# Sequence variants of a nanobody against a nucleotidyl transferase domain

The starting design is a 120-residue nanobody (VHH) for which modelling finds no reliable placement on its target, a polymerase nucleotidyl transferase domain-containing protein. All structures and effects on binding given here come from prediction, not from laboratory experiments.

Target sequence: MERKNHIVLPKDKIAEFCKRHHIRKLSLFGSCLHGDFGPESDIDLLVEFEPEHIPGLITLSGMEIELSEIIGRNVDLRTPEDLSRYFRKEVVESAEVQYVQ

Starting nanobody: ELQLVESGGGLVQAGGSLTVSCAASGRTDDIATMGWSRQAPGKERELVAGIRRSGSTDYADTVKGRFTISRDNAKNTLYLQMNSLKPEDTAMYYCAAWFADPEAKNSRYWGQGTQVTVSG

Co-folded model of the target and the binder:
Amino acid sequence: MERKNHIVLPKDKIAEFCKRHHIRKLSLFGSCLHGDFGPESDIDLLVEFEPEHIPGLITLSGMEIELSEIIGRNVDLRTPEDLSRYFRKEVVESAEVQYVQ
Amino acid sequence: ELQLVESGGGLVQAGGSLTVSCAASGRTDDIATMGWSRQAPGKERELVAGIRRSGSTDYADTVKGRFTISRDNAKNTLYLQMNSLKPEDTAMYYCAAWFADPEAKNSRYWGQGTQVTVSG
Repeated sequence: MERKNHIVLPKDKIAEFCKRHHIRKLSLFGSCLHGDFGPESDIDLLVEFEPEHIPGLITLSGMEIELSEIIGRNVDLRTPEDLSRYFRKEVVESAEVQYVQ
Repeated sequence: ELQLVESGGGLVQAGGSLTVSCAASGRTDDIATMGWSRQAPGKERELVAGIRRSGSTDYADTVKGRFTISRDNAKNTLYLQMNSLKPEDTAMYYCAAWFADPEAKNSRYWGQGTQVTVSG
């Protein structure tokens, strides 16, 4: 089925956010890629940080809130380690890149 | 299919201690991270403690040094030991679990909450 992303994110604001938070790569995954996505669905974003700037869980939660404000929708921000072992490889390989440094 | 049930809340005097628990059932083998959030009346829900699959922990500054999160994988149970409690810790405490499923809508599950009230 479709992998076409119907969500347009604010590219310049996303890039600025990623630079500020030392994010190496940010990608869409989950329902927004598969057509299950509705107008009130959360946006699932896969985040990879620069190795020397990996934040703790509390800081990551704050980034989630900030990014939700930038996008105008609730964001679930996940690292590859946070993904299920059963789906991790497939999710990482199929995620749609939104920012890469 | 993942269910989280909190228990152990109650009324406690300032300076006292309390442990809350969260029993997880269902698809527990997909959980990467668990945590405790709290919501006081009129405030936003805030994550106060988290524990990753690796065992590494993280705490909000407001609870650091006073609260300890731990996880018993054999019992699928998450704990929050709260010491030196203050009236500001009064809140509904929610257990949360994070995992990704590309076919599911959410990366997060939580339970019904357990009330902690600190008097005094």

Residues are numbered sequentially along each chain, not by an antibody scheme. All mutations are in the binder, whose variable loops are CDR1, CDR2 and CDR3. Each mutant is made from, and compared with, the parent sequence, meaning the best design up to that point.

## 1. D29E+P102E

When introduced into this binder, D29E+P102E impairs predicted binding. The mutations lengthen an acidic side chain in CDR1 and replace a rigid CDR3 proline with a flexible, charged residue. Neither design docks reliably, so contacts cannot explain the decline.

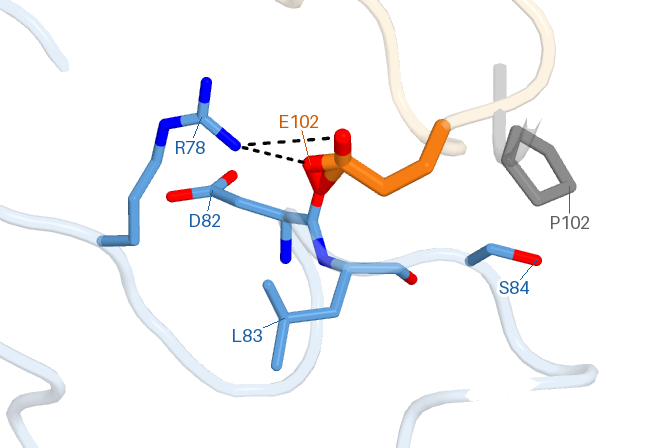
P102E near target R78, D82, L83 and S84, with the parent overlaid on the mutant's pose, the old side chain in gray, the new one in orange and target residues in blue. These views use one predicted model apiece and draw its polar contacts as dashes; the description keeps to bonds found in a majority of the models.

## 2. P102A

For the P102A mutant, the computed strength of binding stays about level. Alanine lifts proline's backbone constraint without adding charge, but the binder's position remains uncertain and the mutation is not kept.

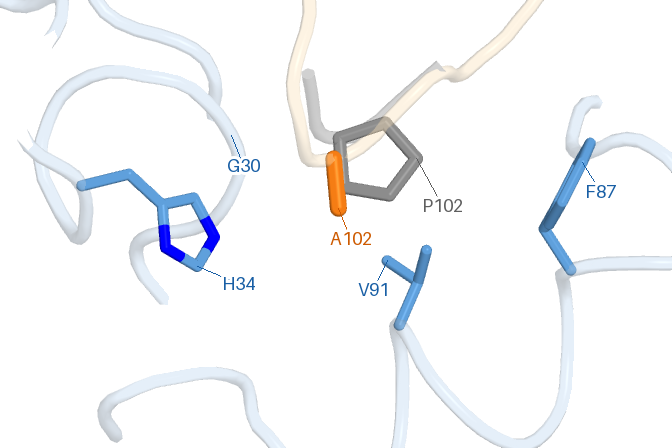
P102A with target G30, H34, F87 and V91.

## 3. G50F+Y59V

After G50F+Y59V, the binder is expected to hold the target more loosely than the parent sequence does. CDR2 gains an aromatic ring at a former glycine and loses one at position 59. No dependable pose emerges, and this mutant cannot separate the two effects.

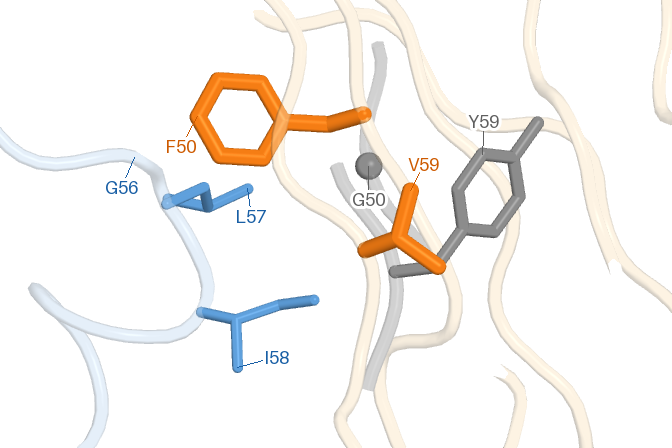
G50F+Y59V with target G56, L57 and I58.

## 4. R52M+R53Y

Under R52M+R53Y, predicted affinity hardly moves. Removing two positive charges from CDR2 leaves the binder without a defined site, so the result says little about what either arginine could do in a formed interface. The parent sequence is retained.

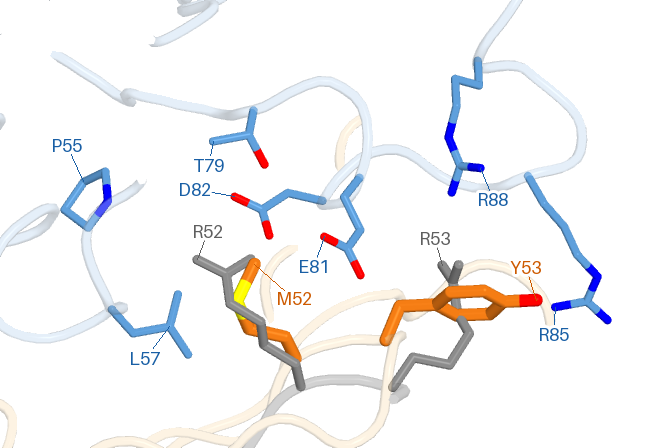
R52M+R53Y with target residues including L57, E81, D82 and R85.

## 5. D58Y+F99H

D58Y+F99H weakens modelled binding. A small CDR2 acid becomes a bulky aromatic, and a CDR3 phenyl ring becomes a more polar imidazole. The complex is too uncertain to show which change matters.

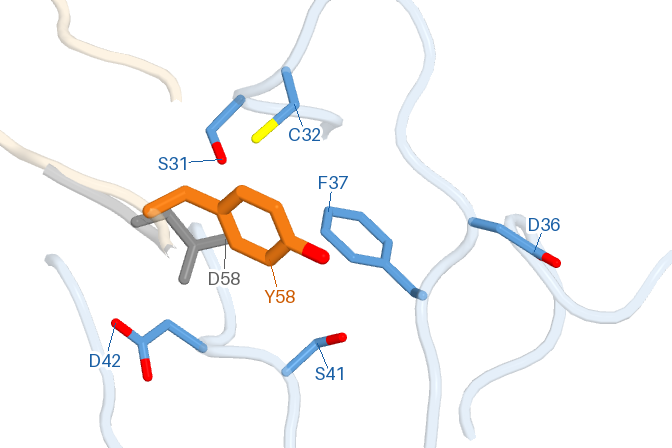
D58Y near target S31, C32, D36, F37, S41 and D42, with the parent overlaid on the mutant's pose.

## 6. G50V+D58L+R108H

The G50V+D58L+R108H mutant is predicted to bind the target worse. CDR2 becomes more hydrophobic, and CDR3 exchanges an arginine for a shorter, mostly neutral residue. There are again no trustworthy contacts to interpret.

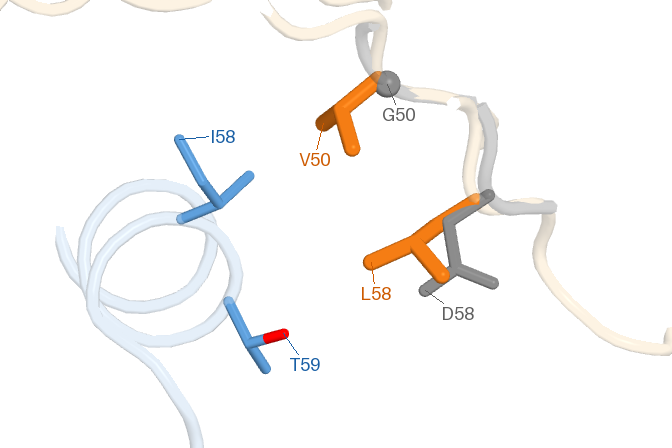
D58L and G50V near target I58 and T59, with the parent superimposed on the mutant's pose.

## 7. D30L+D58R

Introducing D30L+D58R impairs computed binding. It removes a negative charge from CDR1 and reverses one in CDR2, and the pose stays unresolved. Every mutant so far that replaces binder D58 fares worse, which suggests a role for the aspartate, although each carries other mutations too.

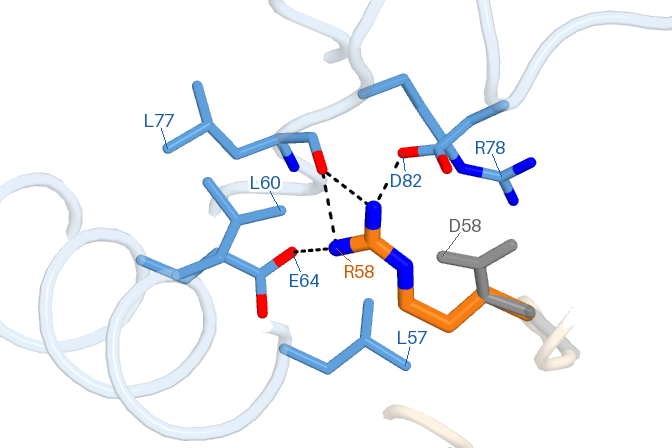
D58R near target L57, L60, E64, L77, R78 and D82, with the parent overlaid on the mutant's pose.

## 8. R52F

For the R52F mutant, the predicted strength of binding shrinks. Phenylalanine keeps a large side chain but gives up arginine's charge and flexibility. This single mutation ties the loss to position 52, though without a settled pose its structural cause is unclear.

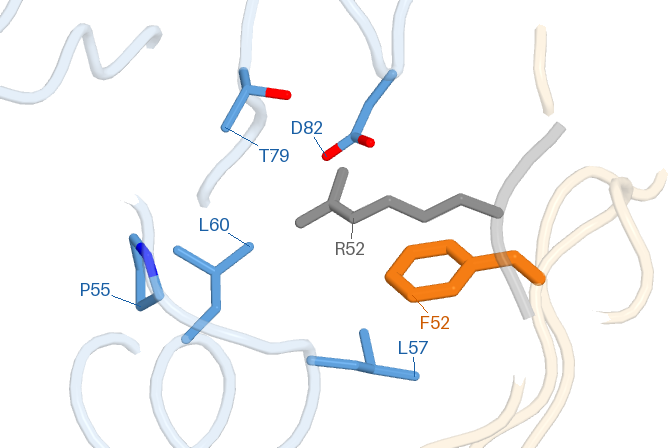
R52F with target P55, L57, L60, T79 and D82.

## 9. Y59V

After Y59V, the binder is predicted to hold the target far more tightly than the parent sequence does. It now adopts a well-defined pose, in which V59 of CDR2 only grazes target I58.

So slight a contact does not explain so large a gain. The smaller, β-branched side chain may help the surrounding CDR2 residues settle against the target in this background. Since the same mutation fares worse alongside G50F, that phenylalanine is the likely liability in mutant 3. Y59V is carried forward.

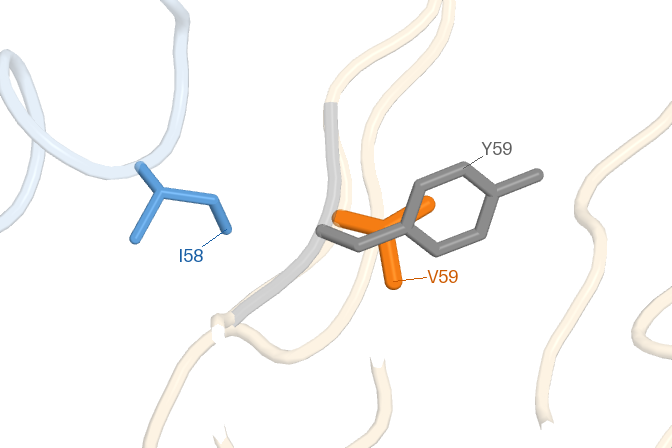
Y59V with target I58.

## 10. W98R+D101F

Under W98R+D101F, modelled affinity moves upward. In the parent's CDR3, W98 rests against target R78. R98 preserves that packing and adds salt bridges to target E64 and D76, which plausibly outweigh its proximity to the positive charge of R78. Binder position 101 lies against target F87 both before and after.

The pose also shifts. Binder A100 now meets target S84, with a hydrogen bond between their backbones, and binder P102 reaches target F29. Binder A32 and T33 lose their contacts with target D82, and binder L47 leaves target L57. The salt bridges are an attractive explanation, but neither mutation is tested alone. Both enter the parent sequence.

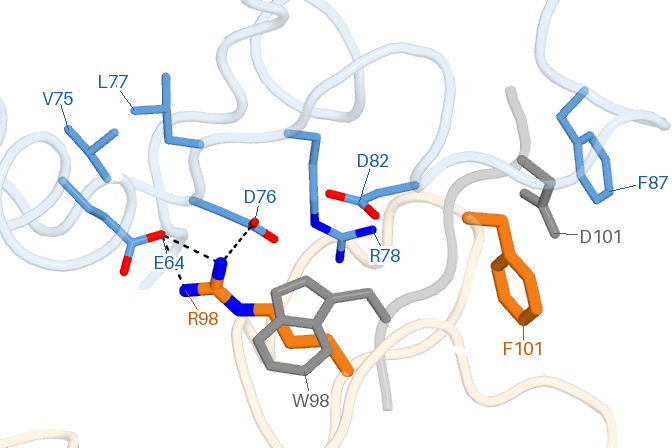
W98R+D101F with target residues including E64, D76, R78 and F87.

## 11. D58M+F99Y

D58M+F99Y greatly weakens predicted binding, and the defined pose is lost. In the parent sequence, D58 fits against target G56 and I58 and hydrogen-bonds to the backbone of target L57 and I58. Binder F99 makes a backbone hydrogen bond to target R78.

An aspartate is well suited to accepting hydrogen bonds from exposed amides at the start of a helix, where target L57 and I58 lie, and methionine is a poor substitute. This reading fits the earlier D58 mutants, although F99Y may contribute.

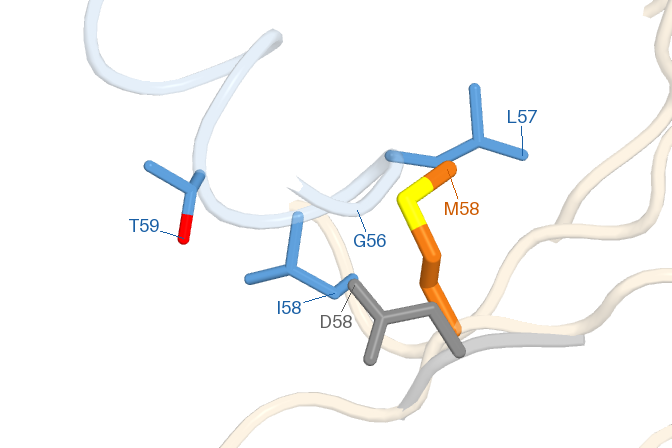
D58M near target G56, L57, I58 and T59, with the mutant overlaid on the parent's pose.

## 12. E103Y

The E103Y mutant is expected to bind about as well as the parent sequence. E103 in CDR3 has no consistent partner, whereas Y103 lies against target G30, H34 and V91. Binder R108 also gains a hydrogen bond to the backbone of target V75. These added contacts bring no evident benefit, and the mutant is set aside.

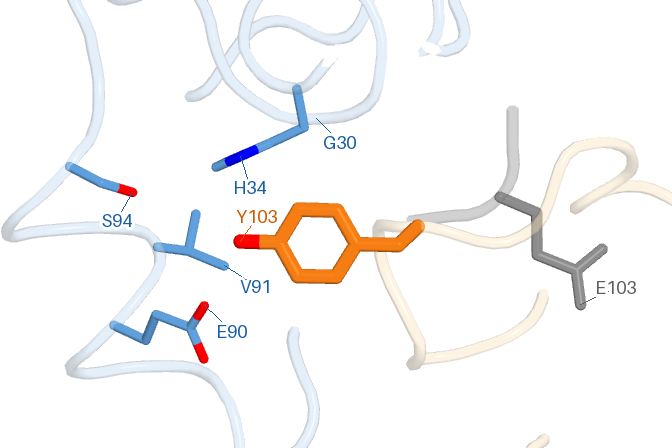
E103Y with target G30, H34, E90, V91 and S94.

## 13. V59Y+F99L

When introduced into this binder, V59Y+F99L has little effect on predicted binding. Tyrosine at 59 brushes target I58 as lightly as valine does. L99 keeps the hydrogen bond to target R78, as suits an interaction made through the backbone, and binder P102 gains contact with target F87.

Valine may matter less once CDR3 carries W98R+D101F, or F99L may offset its loss. The parent sequence is unchanged.

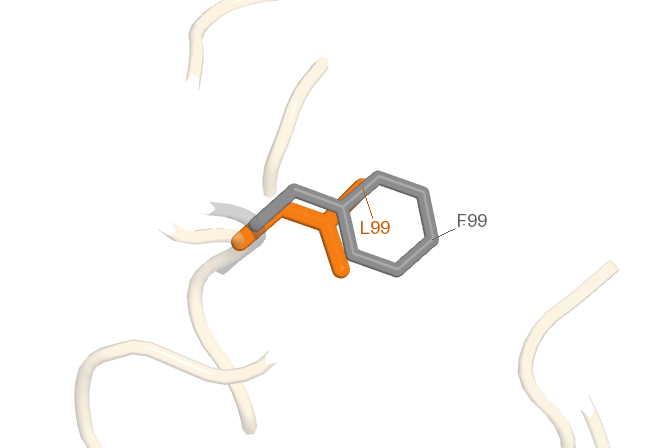
F99L, with no target residue near enough to be drawn.

## 14. R52W+V59Y+R98K

For the R52W+V59Y+R98K mutant, the computed strength of binding falls sharply. Binder R52 leans on target L57 and forms a salt bridge with target D82. W52 touches both, as well as target L60, but cannot pair with the charge.

K98 retains the salt bridges to target E64 and D76 and adds a hydrogen bond to the backbone of target L77, while position 59 stays marginal. The lost bridge to D82 is therefore the most visible candidate cause, though the three mutations are not separated.

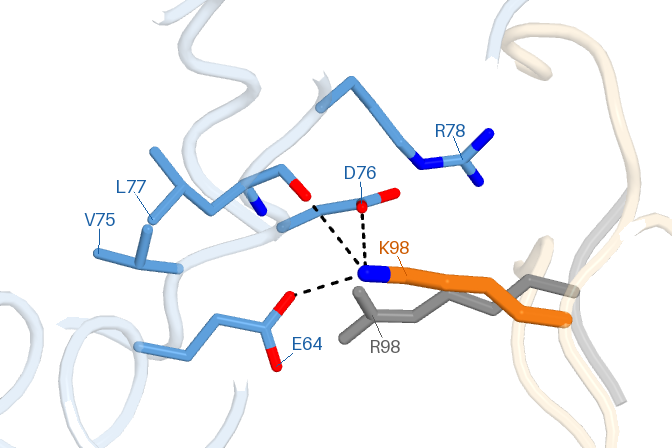
R98K with target E64, V75, D76, L77 and R78.

## 15. R52I+F101L

After R52I+F101L, the modelled binder holds the target much more loosely than the parent sequence does. I52 forms no salt bridge with target D82 and scarcely reaches target L57, whereas L101 still sits against target F87. As in mutant 14, a large decline accompanies the removal of R52, suggesting that its reach and charge matter in this pose. A cost from F101L cannot be excluded.

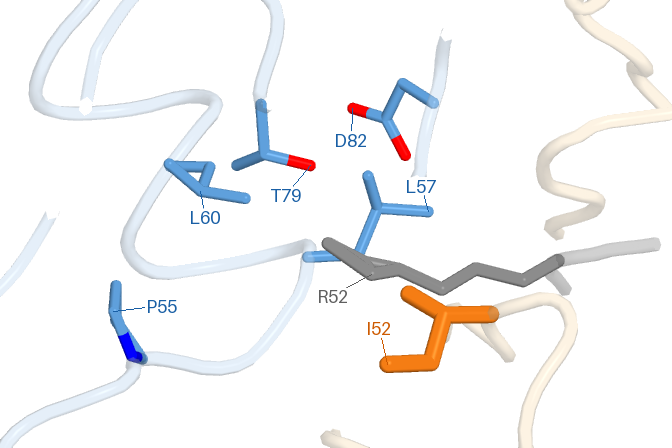
R52I with target P55, L57, L60, T79 and D82.

## 16. F99L+F101D+E103Y

Under F99L+F101D+E103Y, predicted affinity rises. L99 preserves the backbone hydrogen bond to target R78. Whereas F101 lies against target F87, the restored D101 only skims F87 and S84. Y103, replacing an unengaged glutamate, packs against target F87 and E90 and hydrogen-bonds to E90. Binder P102 gains contacts with target F87 and V91, and binder R108 bonds to the backbone of target V75.

E103Y alone is neutral in mutant 12, where its ring has different partners. Removing the bulky F101 may let Y103 and P102 close around target F87, but the gain can be assigned only to the combination. All three mutations are kept.

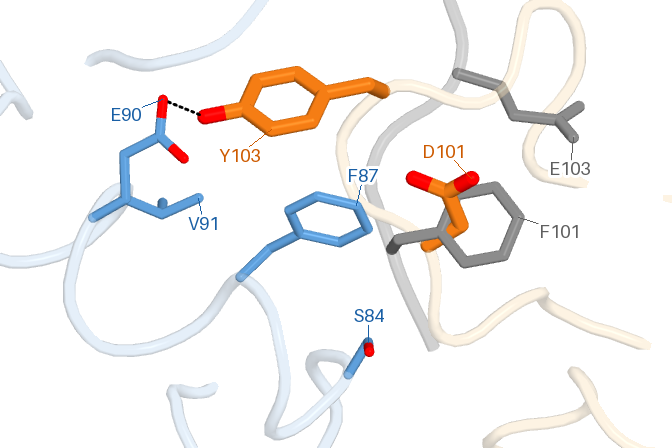
E103Y and F101D near target S84, F87, E90 and V91, with the parent overlaid on the mutant's pose.

## The best design and what the target favors

Mutant 16 is the best of the series, with a confidently modelled interface and far better predicted binding than the starting design. It differs from the start by Y59V+W98R+F99L+E103Y, position 101 having returned to aspartate.

Final nanobody: ELQLVESGGGLVQAGGSLTVSCAASGRTDDIATMGWSRQAPGKERELVAGIRRSGSTDVADTVKGRFTISRDNAKNTLYLQMNSLKPEDTAMYYCAARLADPYAKNSRYWGQGTQVTVSG

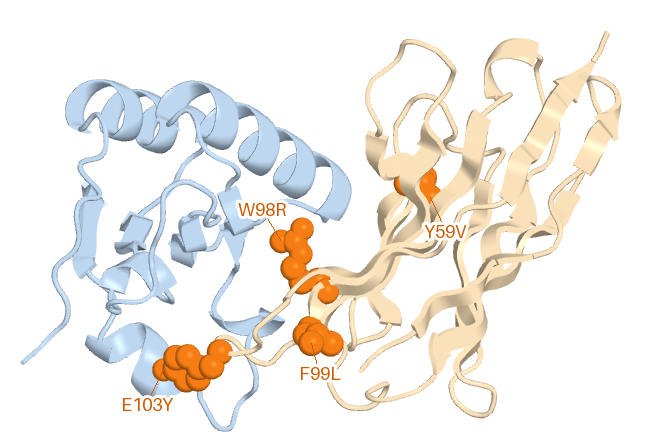
The final complex, with the target in pale blue, the binder in pale orange and the side chains that differ from the start as orange spheres.

In CDR2, the predictions favor arginine at 52, which spans target L57 and D82, and aspartate at 58, which bonds to the backbone of target L57 and I58. Binder T33, along with framework residues L47 and A60, packs around this hydrophobic pair. Valine at 59 gives a large predicted gain in the starting background, apparently indirectly, although tyrosine is tolerated in a later one alongside F99L.

In CDR3, the predictions favor positive charge facing target E64 and D76. Binder R98 bridges both, supported by R108 at E64 and by a hydrogen bond from S107 to D76. Binder positions 99 and 100 supply backbone hydrogen bonds, and either leucine or phenylalanine serves at 99. Target F29, F87 and V91 offer a hydrophobic surface for binder P102. Beside it, the favored combination is a small residue, aspartate, at 101 and a tyrosine at 103, whose ring and hydroxyl suit target F87 and E90.

The predictions argue against hydrophobic replacements for binder R52, any tested replacement for D58, and added bulk at G50, though most of that evidence comes from combined mutations. Overall, they favor preserving matched charges and backbone hydrogen bonds over exchanging them for more hydrophobic contact.